# Interface mutations in a minibinder against an AraC-type DNA-binding protein

The target was an AraC-type DNA-binding protein from Bacillota.

Target sequence: MEIIKCLNNAIDYIENNLDSNLNIDEISKAAFTSRYHFQRVFHALTGFTLTEYIRNRRLTLAAEAILSKDLKIVDIALKYGYESPDAFTKAFQRLHGNSVSIKKRQYKN

Starting binder: QSEAEKDLKLSVEFYIRIVARNARGNEKLKKFLEKIKEVYEKTTPEEFIDYLVEVENPDWLLKDIAIRIKKRFLKMKKEEAAQ

Co-folded model of the target and the binder:
């Protein structure tokens, strides 16, 4: 199977399972390739490790849900496996450089 | 066609696939996808990655991926020129 097809299958699997447990072996099976080869090519094409991509995707979806759909931080933190709203808020600030409150004000204006 | 150019073509095509998958259930990303597909049809991969880095992007992760693709392309071109 062509490596691009493997990458497309893997992205499909990841995107359909962002709110559940994801592991490298399951993703590699969905991609029909070895886990070492897949991760190496994924990093080469995107500049992100698979773990970084998944983490950042989950934070992006969580941010959108809070900012555009006005969902509660506690519910979103639980959905994506954060132990507390504070843990989510720290990860959000680290990635976006702003607090959730500041982003909500900017987004609505 | 250099290895850098072949790699860039694969990267930008995979980028479009990533955007398409991210756009499921996201109207801002669906509009973004339509726009970048039109641009891709009218440009070379090198022109396209320059566009992606500069365009207003509704998703900062997607912007960051585009920046990293361009950075890798420029690095590979520099290494090829040094040969």
């Amino acid at each position: 199977m062509e490596i691009i097809k493997c990458l497309n299958n893997a992205i499909d699997y990841i995107e359909n399972n962002l709110d559940s447990n994801l592991n490298i072996d399951e993703i590699s099976k969905a991609a029909f390739t070895s886990r070492y080869h897949f991760q190496r090519v994924f990093h080469a094409l995107t500049g992100f490790t698979l773990t970084e991509y998944i983490r950042n995707r989950r934070l992006t979806l969580a941010a959108e849900a809070i900012l555009s759909k006005d969902l509660k931080i506690v519910d979103i933190a639980l959905k994506y496996g954060y132990e507390s709203p504070d843990a989510f808020t720290k990860a959000f600030q680290r990635l976006h450089g702003n607090s959730v409150s500041i982003k909500k004000r900017q987004y609505k204006n | 066609q250099s290895e850098a150019e072949k790699d860039l073509k694969l990267s930008v095509e995979f980028y479009i696939r990533i955007v398409a998958r991210n756009a499921r259930g996201n109207e801002k990303l669906k509009k973004f996808l339509e726009k970048i597909k039109e641009v891709y049809e009218k440009t070379t991969p090198e022109e396209f990655i320059d566009y992606l880095v500069e365009v207003e992007n509704p998703d900062w992760l997607l912007k960051d991926i585009a920046i990293r693709i361009k950075k890798r392309f420029l690095k590979m071109k520099k290494e090829e020129a040094a040969q």

All structures and changes in binding below were computed, not measured.

## 1. S11->T

S11->T, in binder helix 1, was predicted to weaken binding greatly. The serine had only grazed target L45, and the mutant could not be placed reliably on the target. Threonine's branched side chain may have crowded the site, but so light a contact does not explain so large a loss.

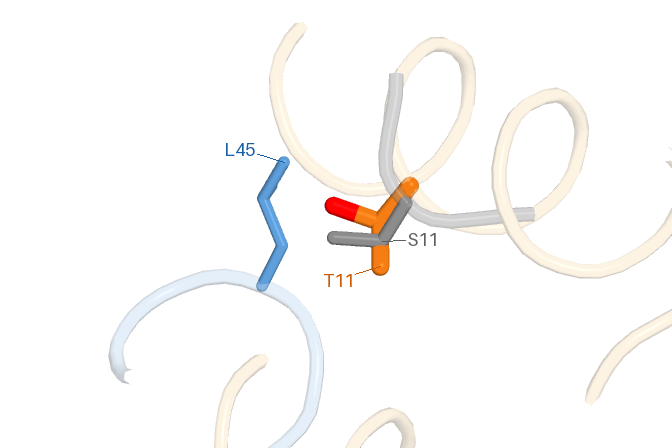
S11->T beside target L45, with the old side chain in gray, the new one in orange and target residues in blue. Throughout, dashed lines are the polar contacts of just the one model drawn; the text counts only contacts that most of the models share.

## 2. F14->H, R21->L, L61->A

Together, F14->H, R21->L and L61->A were predicted to be very damaging. Binder F14 had covered target L7, I11, F42, L45 and T46, R21 had formed a salt bridge with target D12, and L61 had rested on target F48, Y53, N56 and R57. No dependable model emerged, perhaps because nonpolar surface and a charge pair were removed at once.

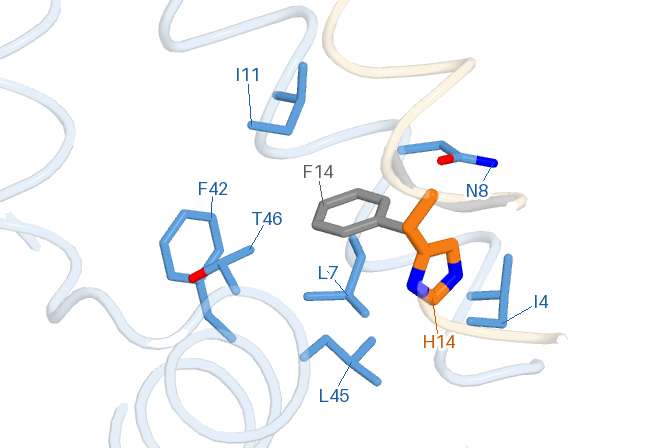
F14->H, overlaid on the baseline's pose, among target L7, I11, F42 and L45.

## 3. F14->D, N22->K, D64->I

Predicted affinity was far lower with F14->D, N22->K and D64->I, and the binding mode was uncertain. Aspartate would bring a charge to the target's hydrophobic patch around L45, while lysine would put a like charge by target R57, formerly the hydrogen-bond partner of N22. Binder D64 had leaned on target F48. Any of these mutations could have contributed.

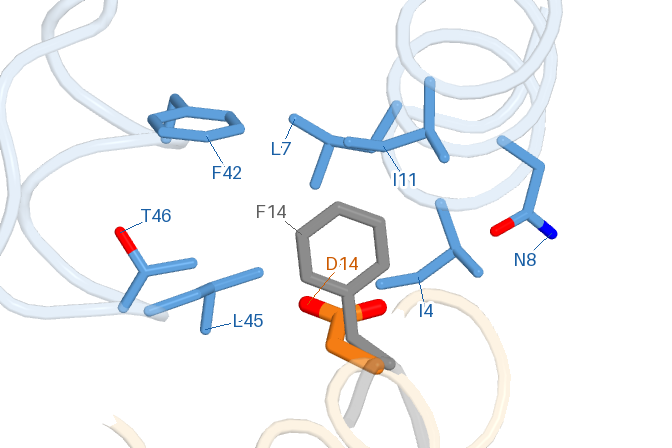
F14->D, superimposed on the baseline's pose, with target L7, I11, F42 and L45.

## 4. W60->H, L61->D, R68->M

The helix 4 mutations W60->H, L61->D and R68->M were predicted to destabilize the complex severely. W60 had touched target L95 and H96, and R68 had hydrogen-bonded to the backbone of target G47. The new contacts could not be established, though burying aspartate where leucine had met target F48 and Y53 would probably be costly.

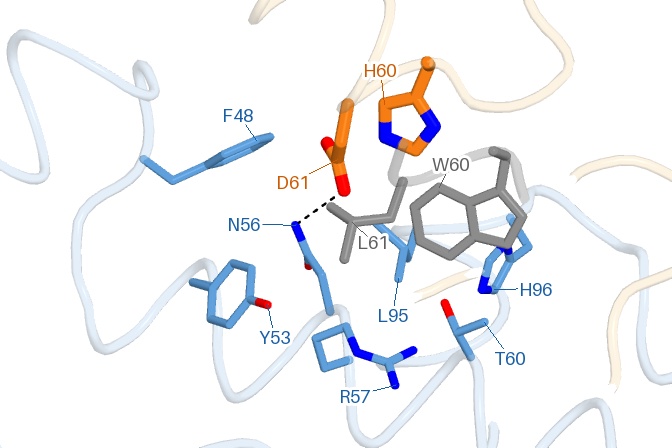
L61->D and W60->H near target F48, Y53, L95 and H96.

## 5. L10->M, N22->G, R72->Y

Combining L10->M, N22->G and R72->Y was predicted to impair binding badly. Binder L10 had sat against target I4, while N22 and R72 had hydrogen-bonded to target R57 and the A44 backbone, respectively. Those bonds may have been lost, but there was no trustworthy model to check.

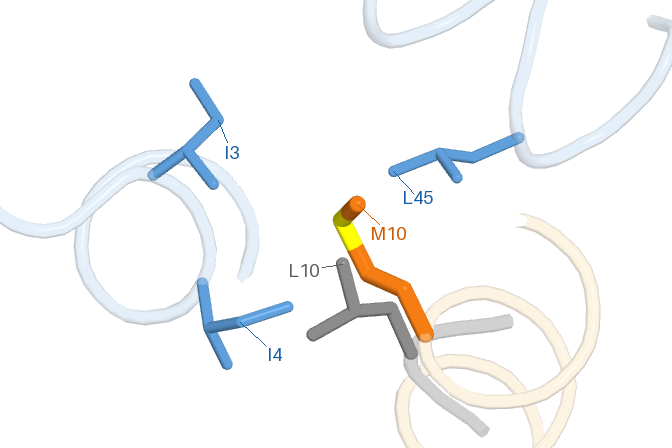
L10->M next to target I3, I4 and L45.

## 6. N22->Y, N26->Y, W60->N

With N22->Y, N26->Y and W60->N, predicted affinity was lower. Bulky rings replaced asparagines that had hydrogen-bonded to target R57 and E64, and a small amide replaced the indole beside target L95 and H96. The mutant's placement was unresolved, leaving the cause open.

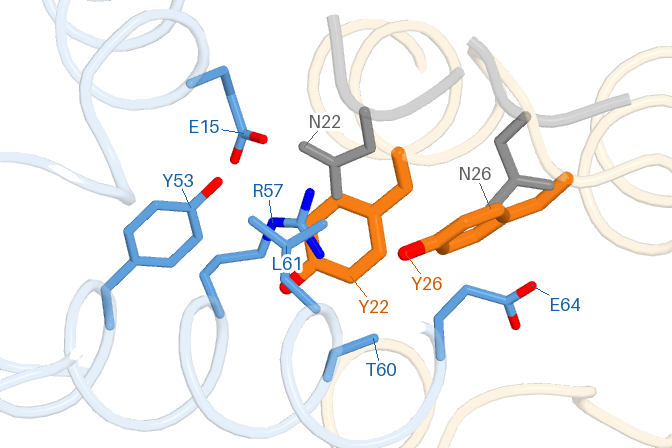
N22->Y and N26->Y with target E15, Y53, R57 and E64.

## 7. F14->L, R17->K, N22->F

The mutant carrying F14->L, R17->K and N22->F also had lower predicted affinity. Lysine kept the charge of R17 but may not have reproduced its hydrogen bond to target N8, and a phenylalanine side chain could not replace the one from N22 to target R57. Leucine offered less surface to the hydrophobic patch. Without a reliable complex, these explanations remained guesses.

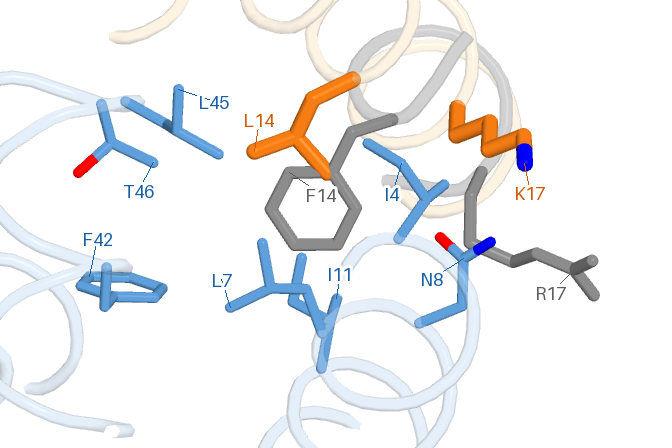
F14->L and R17->K facing target I4, L7, N8, I11 and L45.

## 8. I65->W

On its own, I65->W was predicted to be highly damaging. This helix 4 isoleucine had fitted against target T46, F48 and Y53. Tryptophan was probably too large for the space, although no convincing arrangement was found for the mutant. The starting design was still the baseline.

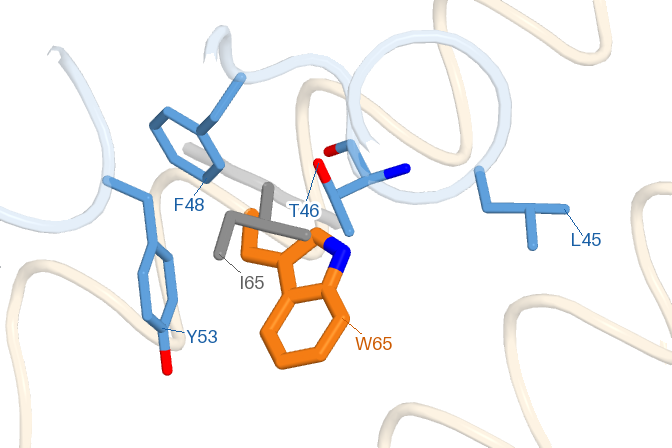
I65->W amid target L45, T46, F48 and Y53.

## 9. N22->L

N22->L was predicted to strengthen binding, and the mutant became the baseline. Near the end of helix 1, leucine gave up the hydrogen bond to target R57 and lay against both E15 and R57. Long charged side chains have nonpolar stems, which may have suited it. Elsewhere, binder I18 lost contact with target I11, and binder R24 lost its hydrogen bond to target N16.

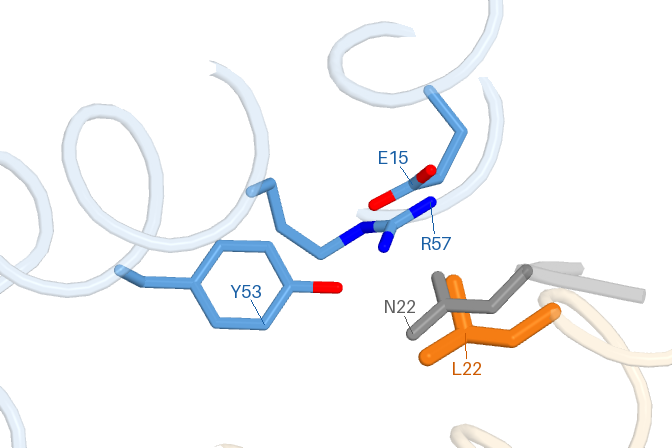
N22->L alongside target E15, Y53 and R57.

## 10. F14->L

Tested alone, F14->L was predicted to impair binding. Leucine kept contact with target L7 and L45 but no longer reached I11, F42 or T46. Binder I18 regained its contact with target I11, apparently without making up for the reduced coverage in this background.

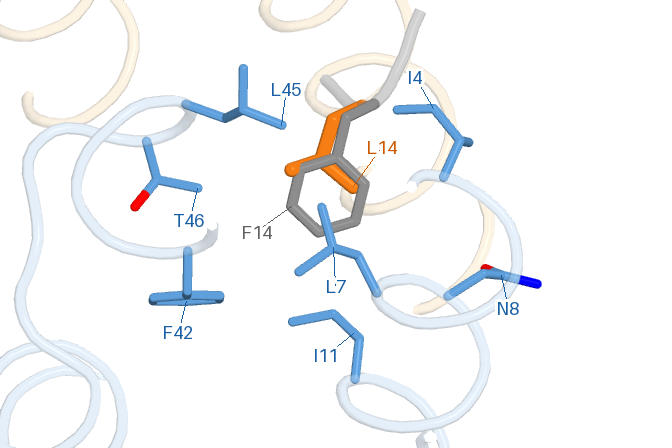
F14->L opposite target L7, I11, F42, L45 and T46.

## 11. I65->Q

Predicted affinity was higher with I65->Q, which was carried forward. Glutamine lay against target T46 and F48, just as isoleucine had in the baseline, and binder I18 again met target I11. The glutamine gained no hydrogen bond, so the local contacts did not explain the improvement.

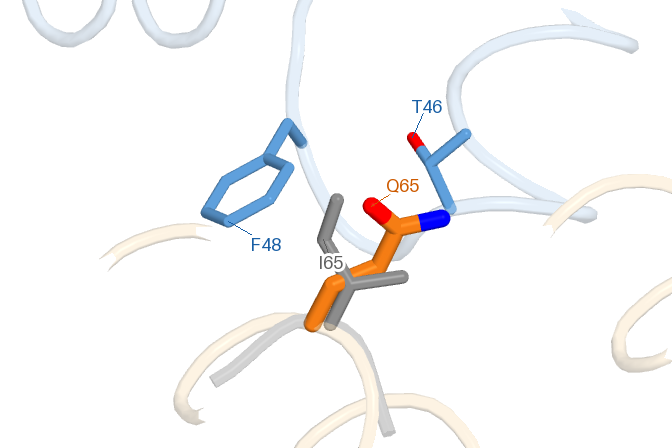
I65->Q beside target T46 and F48.

## 12. R17->G, W60->A, L62->D

R17->G, W60->A and L62->D were jointly predicted to weaken binding sharply. In the baseline, R17 had touched target I4 and N8, while W60 had contacted target N56, L95 and H96 and hydrogen-bonded to T60 and H96. Binder L62 had no consistent target partner, so aspartate there may have disturbed the binder's own fold. The mutant gave no credible complex, and the effects could not be separated.

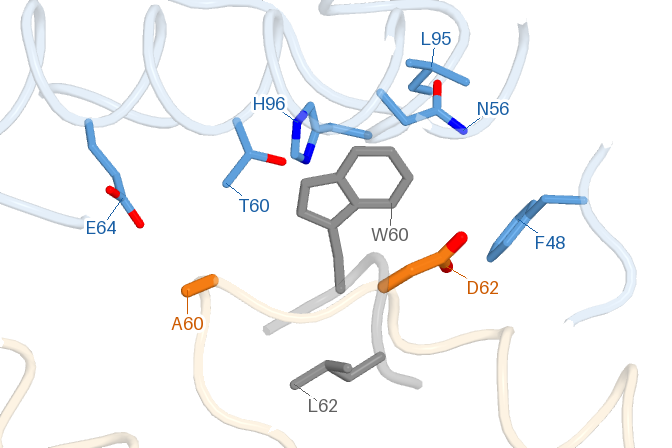
W60->A and L62->D, overlaid on the baseline's pose, near target N56, T60, L95 and H96.

## 13. L22->N

The reversion L22->N was predicted to destabilize the complex strongly. Asparagine recovered the hydrogen bond to target R57 but lost leucine's packing against E15 and R57, and binder R17 parted from target I4. As in mutant 9, packing here seemed to be worth more than that hydrogen bond.

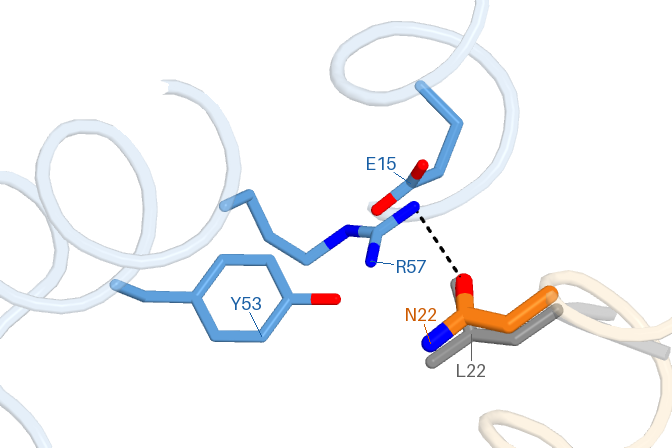
L22->N with target E15, Y53 and R57.

## 14. D7->L, R17->G, Q65->I

The combination of D7->L, R17->G and Q65->I was predicted to be advantageous and became the baseline. Binder D7 had only skimmed target A44 and L45, whereas leucine settled against L45, a plausible hydrophobic match. Isoleucine at 65 added target Y53 to T46 and F48, while G17 gave up nearly all contact with target I4 and N8.

Binder R21 shifted from target E15 and N16 toward N8 and D12, and binder I69 picked up target T46. Broader nonpolar contact may explain the gain, but no single mutation could be credited.

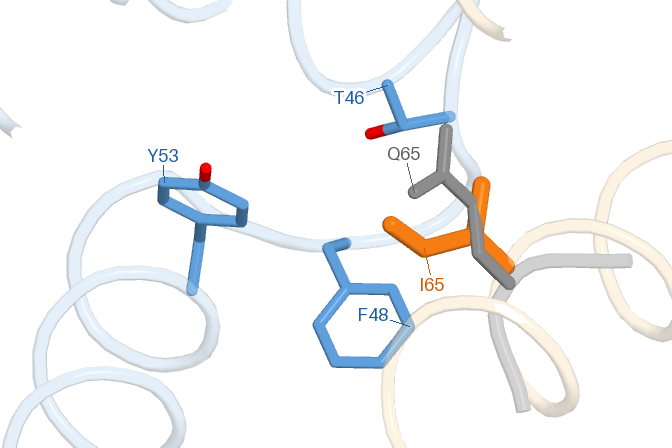
Q65->I against target T46, F48 and Y53.

## 15. I18->V, D59->R, I69->V

Predicted affinity fell steeply with I18->V, D59->R and I69->V. The shorter V18 only brushed target I11, although V69 still reached target T46. In a binder loop, R59 formed a salt bridge with target E64 but also approached the positive target R57. Binder I65 lost target Y53 as well. Looser packing, repulsion or both may have outweighed the new charge pair.

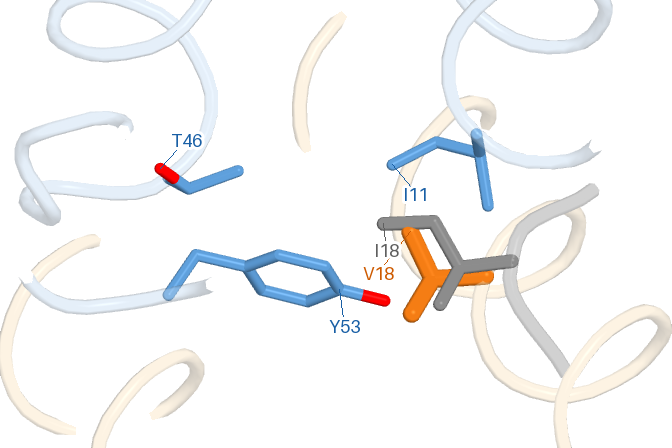
I18->V near target I11, T46 and Y53.

## 16. F14->Q

F14->Q was predicted to be severely damaging. Glutamine contacted target I4, L7 and L45 but not I11, F42 or T46. Binder L7 also lost target L45, and binder I65 lost target Y53. A polar amide was probably a poor match for this largely hydrophobic patch.

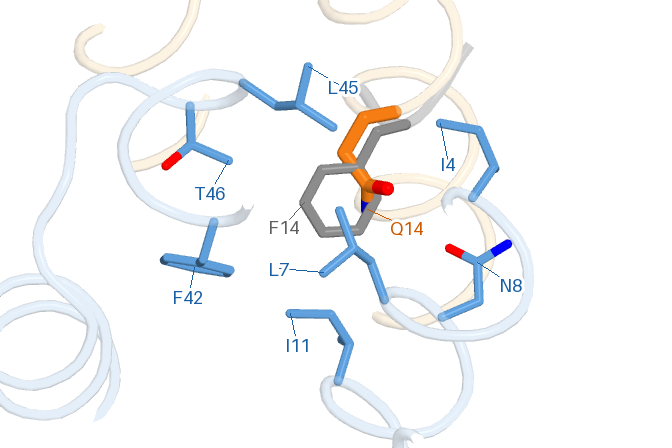
F14->Q among target I4, L7, I11, F42 and L45.

## 17. L22->M

L22->M was predicted to be tolerated, with binding about unchanged. Methionine stayed on target R57 but left E15, while binder I18 gained target Y53. These shifts may have offset each other. The baseline kept leucine.

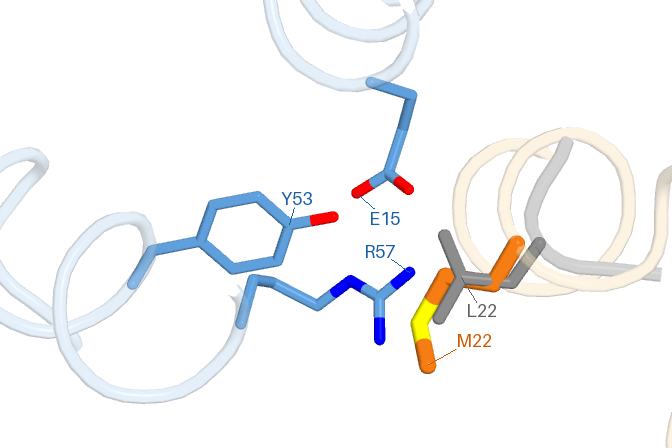
L22->M next to target E15, Y53 and R57.

## 18. F14->L, R24->D, I65->A

Introducing F14->L, R24->D and I65->A was predicted to impair binding greatly. L14 again reached only target L7 and L45, and A65 kept target F48 but lost T46 and Y53. Reversing the charge at loop position 24 removed a salt bridge with target D12, and binder R72 lost its hydrogen bond to the backbone of target H43. The losses probably added up.

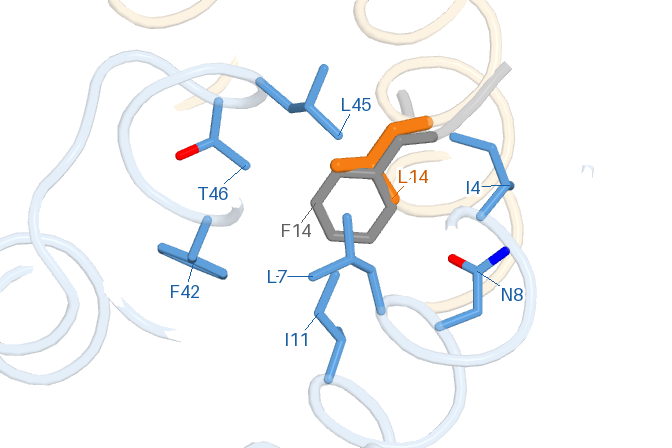
F14->L with target L7, I11, F42, L45 and T46.

## 19. F14->G, L22->N, W60->A

Together, F14->G, L22->N and W60->A were predicted to improve binding, and all were kept. G14 scarcely reached target I4 and L7, and A60 retained target L95 but lost N56. N22 now hydrogen-bonded to target Y53, rested against R57 and made a backbone hydrogen bond with it.

Binder L7 moved from target L45 to A44, binder E13 gained target I4, and binder I18 gained target Y53. Removing the bulky rings may have let the helices settle differently, which could explain why asparagine fared differently than in mutant 13. The gain could be assigned only to the combination.

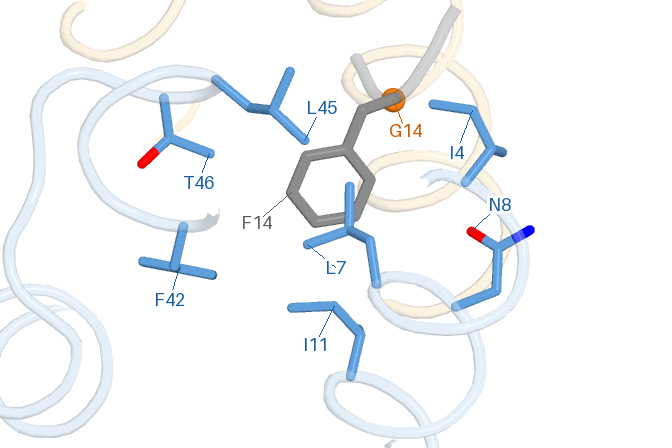
F14->G facing target I4, L7, I11, F42 and L45.

## The best design and what this target wants

Mutant 19 was the best overall, with a confidently modelled interface and far higher predicted affinity than the start. Its net mutations were D7->L, F14->G, R17->G and W60->A.

Final binder: QSEAEKLLKLSVEGYIGIVARNARGNEKLKKFLEKIKEVYEKTTPEEFIDYLVEVENPDALLKDIAIRIKKRFLKMKKEEAAQ

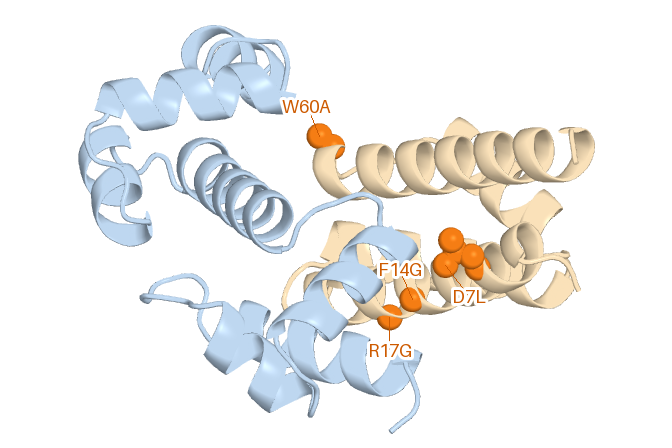
The final complex, with the target in pale blue, the binder in pale orange and side chains that differ from the start as orange spheres.

The predictions favored medium-sized hydrophobic side chains across the interface. On helix 4, binder L61 and I65 covered target F48 and Y53, with I69 on target T46, although glutamine also served at 65. On helix 1, binder I18 met target I11 and Y53, while L7 and L10 met target A44 and I4, respectively.

Around this packing, the favored design used arginines. Binder R21 and R24 paired with target D12, R68 engaged target E52 and the G47 backbone, and R72 bonded to the backbone of target H43 and A44. None of these was mutated alone, so their individual worth remained uncertain.

Binder positions 14, 22 and 60 were best read as a set. With F14 and W60 present, the predictions preferred leucine or methionine at 22, but the best combination was G14, N22 and A60. They disfavored threonine at 11, tryptophan at 65, and leucine or glutamine in place of F14. More tentatively, since the evidence came from combined mutations, they argued against shrinking I18, L61 or I65, or placing aspartate at 14, 24, 61 or 62.